Redesigning a nanobody against an RNA polymerase sigma factor

The target was an RNA polymerase sigma factor from Alphaproteobacteria, or possibly one domain of it: MSDDVLRHIPALRLFARSLTGRYGDADDLVQDTLVRAISSAARYTPGTNMRAWLFTIMRNHFYNQRVKLVRERPGLEDCVSGQPTTPDQQYWHVRGREIEGALLALPRTYREAVMLVLVTGESYQSAADILEVDIGTIKSRINRGRRMLQDALGEEV

The starting nanobody, numbered sequentially along its chain, was: QVQLVESGGGLVQPGGSLRLSCAASGFSLSSYWNYWVRQAPGKGPEWLSHMNPSGSTKKYTDSVKGRFTISRDNAKNTLYLQMNSLKPDDTAVYYCVALNTGPNPTMYWGQGTQVTVSS

Predicted structure:
């Protein structure tokens, strides 16, 4: 269990950043996810997609905390001046930082779908399960999110 | 050599207290996330408490909140778990864990120390 979970930490950091945005504490979300995953290990079905299971734990925890504070709204803030909390600079080379910046500028609902499918490589069905939406919604979010990235970066993504 | 060595376990009566120690060598605990995990006979691992590298954030699972306290002495490179009001259900092997979630994730486990709470 622990060694298998360890290999997914880089992807968890990426998805945590997509959820928390530029100014949120992605490291704390990763740690809360790992704690919950170890405590819930009996609920993991061996032979299934562990990374998707971990993403589901992370997203559910993130939104459970936010339901108590604020509901998700289109056109969320984010892209204002300030220092990012914990960038993983070695995971992103220089061009990757431009892509990460553009991703973080997307509205959260598009950002999480794009991160899961285009960056981490989850299938559309896996992303739909993780995000608790139908697959048509995922396809629509990916299509629109890809266009927003292309406009922001000026090239194919 | 990287090593985590737990100590301070033993047999204690219900309501008693124990202080577990975890001495680290080969790396600095203050550069890692620090955890206490236990495993009771026939059960899966249970995360009890953790502390961030700076020591400013400490979290506890509900079953030990208010009874257990995590702390660290950076000069001795040693992590502690103060366990008060012990119950028979706290009987387990207790492990300390150090986790680095940077670009090259690393996890170190100690060999564990037995805690038995029994009349």
């Amino acid at each position: 269990m622990s060694d298998d979970v360890l290999r997914h930490i880089p992807a968890l950091r990426l998805f945590a950043r997509s959820l928390t945005g530029r100014y949120g504490d992605a490291d704390d979300l990763v740690q809360d996810t790992l704690v919950r995953a170890i405590s819930s290990a009996a609920r993991y079905t061996p032979g299934t997609n562990m990374r998707a299971w971990l993403f589901t734990i992370m997203r559910n925890h993130f939104y459970n905390q936010r339901v108590k504070l604020v509901r998700e709204r289109p056109g969320l803030e984010d892209c204002v001046s300030g220092q990012p909390t914990t960038p993983d600079q070695q995971y992103w080379h220089v061009r990757g930082r431009e892509i990460e910046g553009a991703l973080l500028a997307l509205p959260r609902t598009y950002r999480e779908a794009v991160m899961l499918v285009l960056v981490t490589g989850e299938s559309y069905q896996s992303a739909a399960d993780i995000l608790e939406v139908d697959i048509g919604t995922i396809k629509s979010r990916i299509n629109r999110g890809r266009r927003m990235l292309q406009d922001a970066l000026g090239e194919e993504v | 050599q990287v090593q985590l060595v737990e100590s301070g376990g033993g047999l204690v009566q219900p309501g008693g207290s124990l202080r577990l120690s975890c001495a680290a060598s080969g790396f600095s605990l203050s550069s890692y996330w620090n955890y206490w995990v236990r495993q009771a006979p026939g059960k899966g691992p249970e995360w009890l408490s953790h502390m961030n590298p700076s020591g400013s954030t400490k979290k506890y699972t509900d079953s030990v909140k208010g009874r257990f306290t995590i702390s660290r002495d950076n000069a001795k490179n040693t992590l502690y778990l103060q366990m008060n009001s012990l119950k028979p259900d706290d009987t387990a092997v207790y492990y300390c864990v150090a986790l680095n979630t940077g670009p090259n994730p690393t996890m170190y486990w100690g060999q564990g120390t037995q805690v038995t709470v029994s009349s």

Every structure and outcome here came from computational prediction, and none was measured in an assay.

Round 1 tried P to V at position 103, in the binder's CDR3 loop, and the prediction was that it left binding about unchanged. Proline and valine, both small and nonpolar, rested against target Q90. The starting design remained the running best.

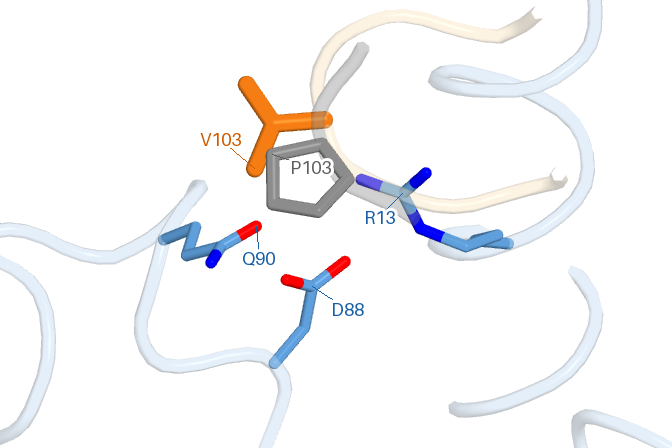
P to V at position 103 near target R13, D88 and Q90, with the old side chain gray, the new one orange and target residues blue. Here and below, any dashes link polar atoms that lie close in one sampled model; the description keeps to bonds found in a majority of the models.

For W to G at position 33 in round 2, predicted binding was far lower. This CDR1 tryptophan had lain against target Q31, and without it the nanobody could not be placed reliably. Glycine has no side chain, so it probably left a gap and may have loosened the loop.

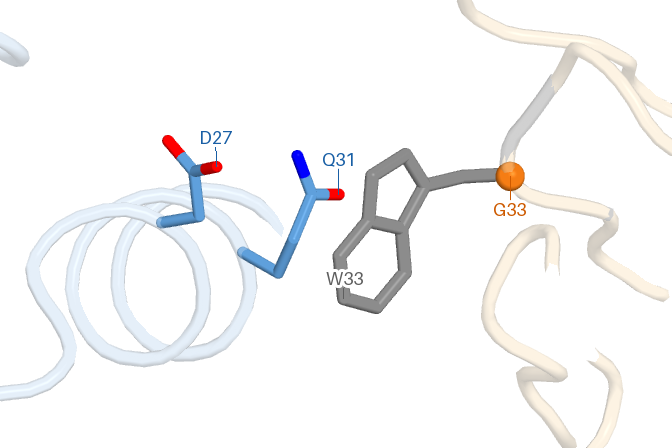
W to G at position 33, laid onto the earlier pose, with target D27 and Q31.

The round 3 variant, N to S at position 104, was predicted to engage the target about as strongly as the running best did. The CDR3 asparagine had only grazed target Q90, so little was lost when serine made no lasting contact.

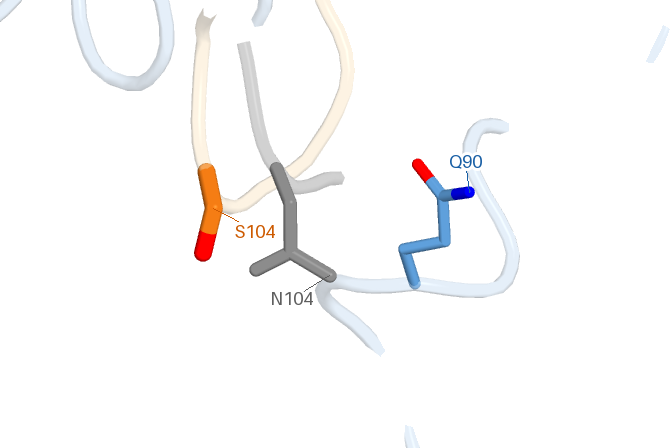
N to S at position 104, with target Q90.

Round 4 combined W to T at position 33, H to Q at position 50 and P to Y at position 105: modelled binding worsened. The tryptophan had met target Q31, the CDR2 histidine had brushed target D32 and V35, and the CDR3 proline had sat against target L6, I9 and P10. No dependable arrangement emerged, and the loss could not be assigned to one replacement.

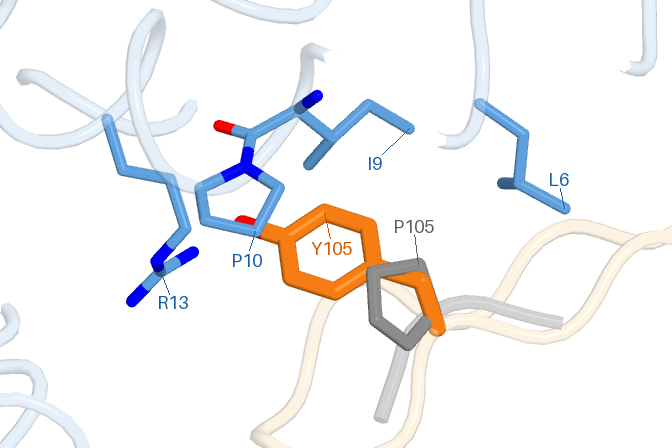
P to Y at position 105, laid onto the earlier pose, with target L6, I9, P10 and R13.

In round 5, L to K at position 99 was expected to weaken binding greatly. The CDR3 leucine had lightly touched target L6, I9, Q31 and L34, whereas the variant's placement was uncertain. Burying a positive charge among these mostly hydrophobic residues was probably costly.

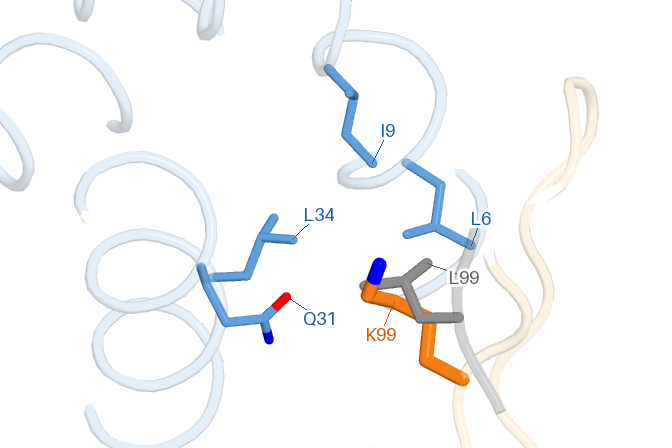
L to K at position 99, with target L6, I9, Q31 and L34.

For P to M at position 105 in round 6, computed binding was much lower. Proline's fit against target L6, I9 and P10 gave way to an unreliable complex. Methionine is also hydrophobic, which suggested that proline's compact shape or its restraint on the backbone mattered.

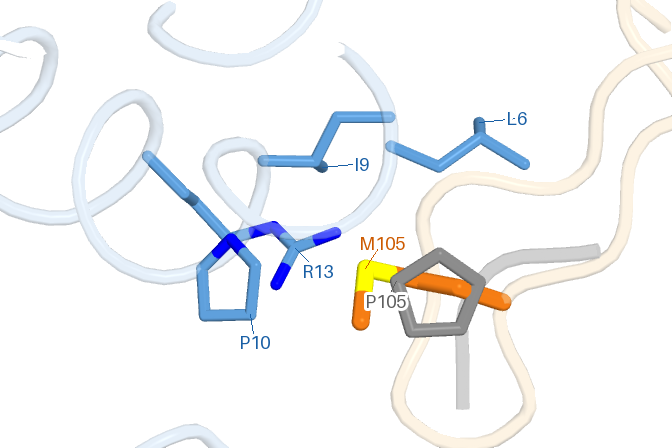
P to M at position 105, with target L6, I9, P10 and R13.

The round 7 variant carried L to V at position 99, T to N at position 101 and P to I at position 105, and was predicted to engage the target far less strongly than the running best did. Binder T101, in CDR3, had touched target I9 and made a backbone hydrogen bond to target R13. The variant found no convincing position on the target. Losing the proline might have been enough, but the three effects could not be separated.

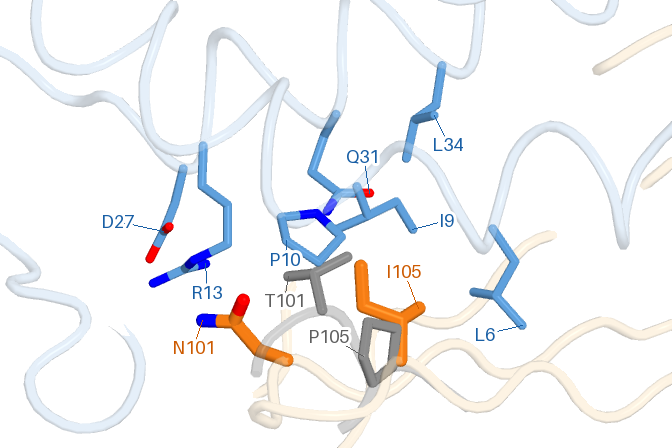
T to N at position 101 and P to I at position 105, laid onto the earlier pose, with target residues including L6, I9, R13 and Q31.

Round 8 made T to D at position 106, in CDR3: predicted binding held. Both residues only skimmed target L6. Binder P103 lost its contact with target Q90, at no evident cost.

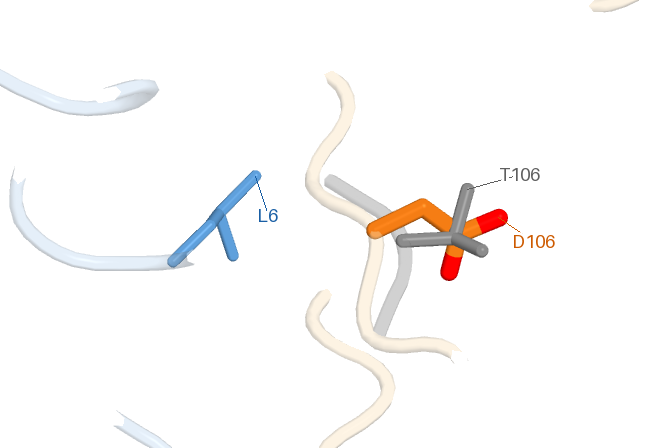
T to D at position 106, with target L6.

In round 9, Y to E at position 35 was expected to weaken binding. The CDR1 tyrosine had hydrogen-bonded to target Q31, and the glutamate variant could not be positioned with confidence. A charge probably suited the nearby hydrophobic surface less well than an aromatic ring. The starting design was still the running best.

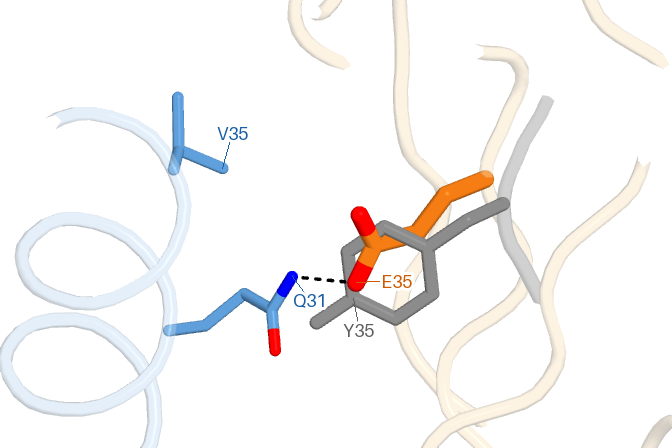
Y to E at position 35, with target Q31 and V35.

For L to N at position 99 in round 10, predicted binding was higher. Leucine's glancing contacts became a hydrogen bond to target Q31, suggesting that a neutral amide of similar size was a better partner for that glutamine. Binder Y35 gained packing against target V35, binder T101 reached target V30, and binder W47 formed a backbone hydrogen bond to target S39, although binder P105 lost target P10. This variant became the running best.

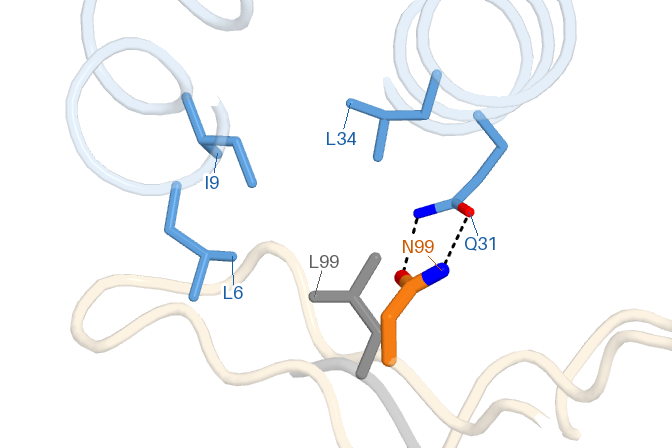
L to N at position 99, with target L6, I9, Q31 and L34.

The round 11 variant, T to H at position 101, was modelled as engaging the target far less strongly than the running best did. Threonine had fitted against target I9 and V30, with a backbone hydrogen bond to target R13 and a hydrogen bond to target Q31. The larger histidine may have lacked room in this setting, but there was no trustworthy structure to confirm it.

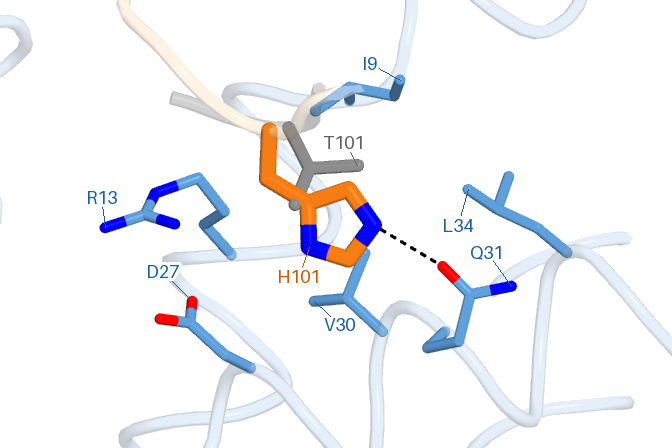
T to H at position 101, with target I9, R13, D27, V30, Q31 and L34.

Round 12 made Y to W at position 35: predicted binding improved. Tryptophan kept the hydrogen bond to target Q31 and extended the packing from target V35 to L34 and I38. Its broader ring apparently covered more of the helix's hydrophobic face, outweighing the loss of binder T101's hydrogen bond to target Q31. W35 joined N99 in the running best.

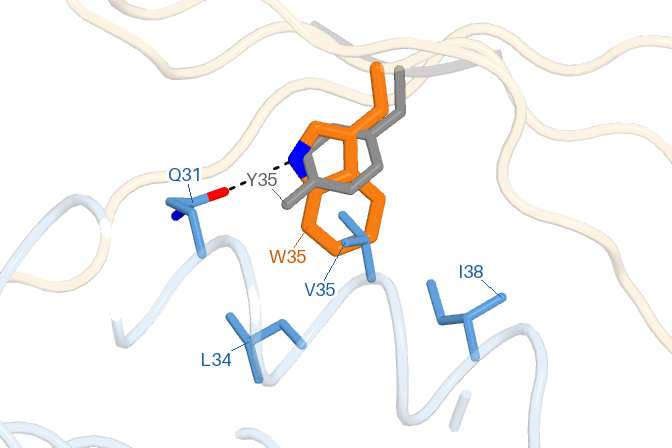
Y to W at position 35, with target Q31, L34, V35 and I38.

Round 13 repeated T to H at position 101, and the prediction was that it left binding about unchanged. Histidine retained threonine's contacts, spread further over the target and hydrogen-bonded to its D27 and Q31, while binder K59 gained packing against target D32. The extra contacts brought no clear benefit, so T101 stayed. Still, a replacement that had been very damaging alongside binder Y35 was tolerated alongside W35.

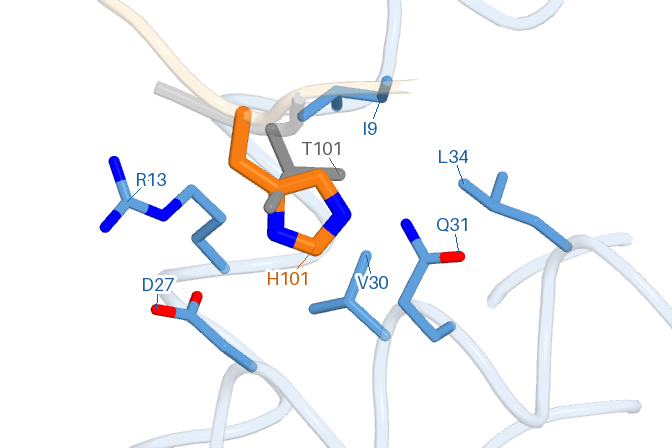
T to H at position 101, shown among target I9, R13, D27, V30, Q31 and L34.

For round 14's T to N at position 57, K to G at position 59 and P to I at position 103, computed binding was lower. In CDR2, position 57 grazed target D28 either way, but glycine gave up lysine's salt bridges to target D28 and D32. Isoleucine reached target Q90, which proline had not steadily touched in the running best, and binder W47 lost its bond to target S39. The missing salt bridges were the likeliest cause, though that replacement was not tested alone.

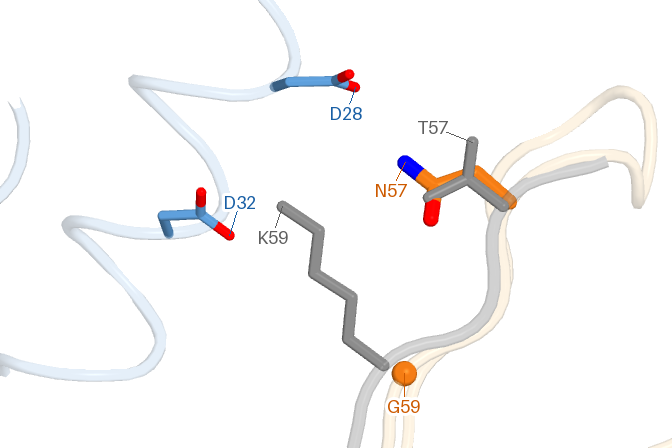
K to G at position 59 and T to N at position 57, with target D28 and D32.

The round 15 variant carried W to I at position 35, T to H at position 101 and T to S at position 106, and was predicted to engage the target more strongly than the running best did. Of tryptophan's contacts, isoleucine kept only target V35. Histidine gave up packing against target I9 but kept the backbone bond to R13, hydrogen-bonded to D27 and Q31, and lay against both of those and V30. Serine, like threonine, only brushed target L6.

Elsewhere, binder V37 settled against target I38 and binder H50 against target Q31. A smaller residue at position 35 may have let the histidine and its neighbours seat better, but the gain belonged to the combination. All three replacements were carried forward.

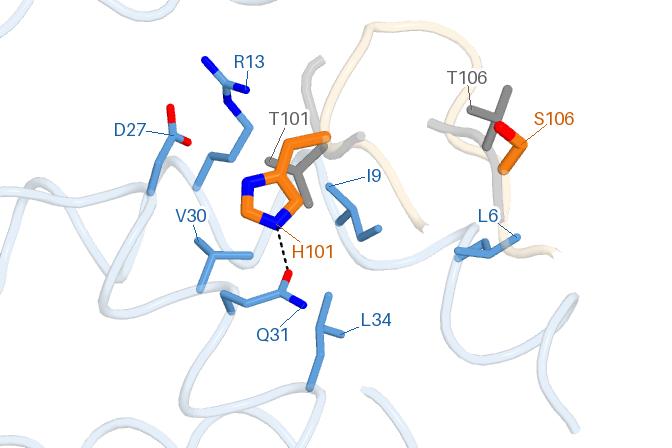
T to H at position 101 and T to S at position 106, with target residues including L6, R13, D27, V30 and Q31.

Round 16 made P to Q at position 103: modelled binding held. Glutamine lacked proline's contact with target Q90, and binder H101 lost its hydrogen bond to target D27, suggesting that neither was essential. The running best kept its proline.

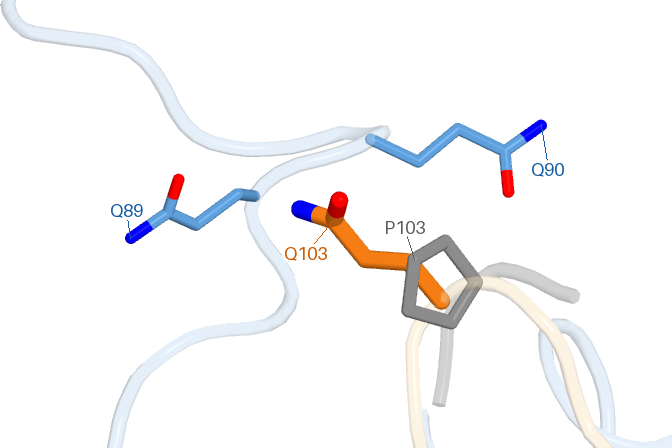
P to Q at position 103, with target Q89 and Q90.

In round 17, S to A at position 106 was expected to leave binding much as it was. Both small side chains made only faint contact with target L6, so the hydroxyl seemed to add little. The replacement was not kept.

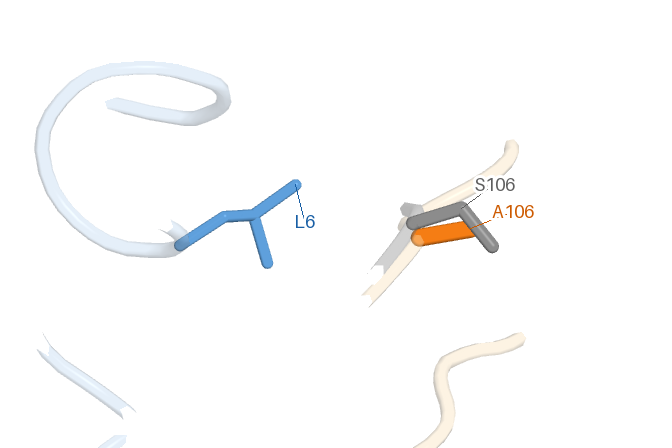
S to A at position 106, with target L6.

The best design overall came from round 15. It differed from the start by Y to I at position 35, L to N at position 99, T to H at position 101 and T to S at position 106. Its interface was modelled with confidence, and its predicted binding was far better than the starting design's.

Its sequence was: QVQLVESGGGLVQPGGSLRLSCAASGFSLSSYWNIWVRQAPGKGPEWLSHMNPSGSTKKYTDSVKGRFTISRDNAKNTLYLQMNSLKPDDTAVYYCVANNHGPNPSMYWGQGTQVTVSS

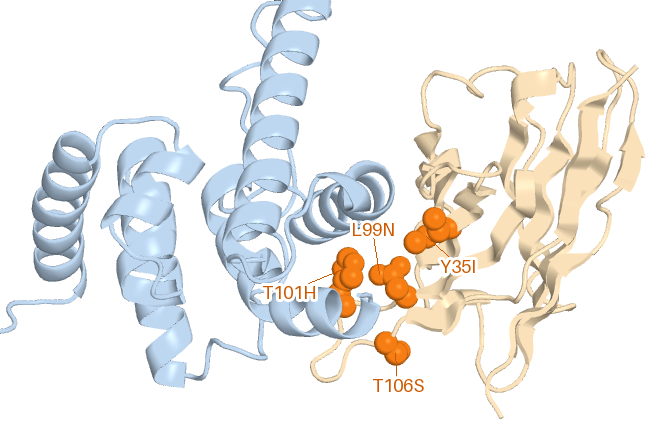
The whole final complex, with the target pale blue, the binder pale orange and side chains that differ from the start as orange spheres.

The predictions favored a binder that surrounded target Q31, with tryptophan at position 33 for packing and a small, neutral hydrogen-bonding asparagine at position 99. Histidine at position 101 added bonds to target D27 and Q31, but its value depended on the rest of the binder, notably position 35. That position did best with a hydrophobic side chain, which joined framework V37, P45 and W47 in covering target V35 and I38. The predictions also favored proline at position 105 against target L6 and I9, and probably a positive charge at position 59 facing target D28 and D32. Binder positions 103, 104 and 106 tolerated the single replacements tried. The changes to avoid were stripping the side chain from position 33 and probably 59, putting glutamate at 35 or lysine at 99, and exchanging the proline at 105 for something bulkier.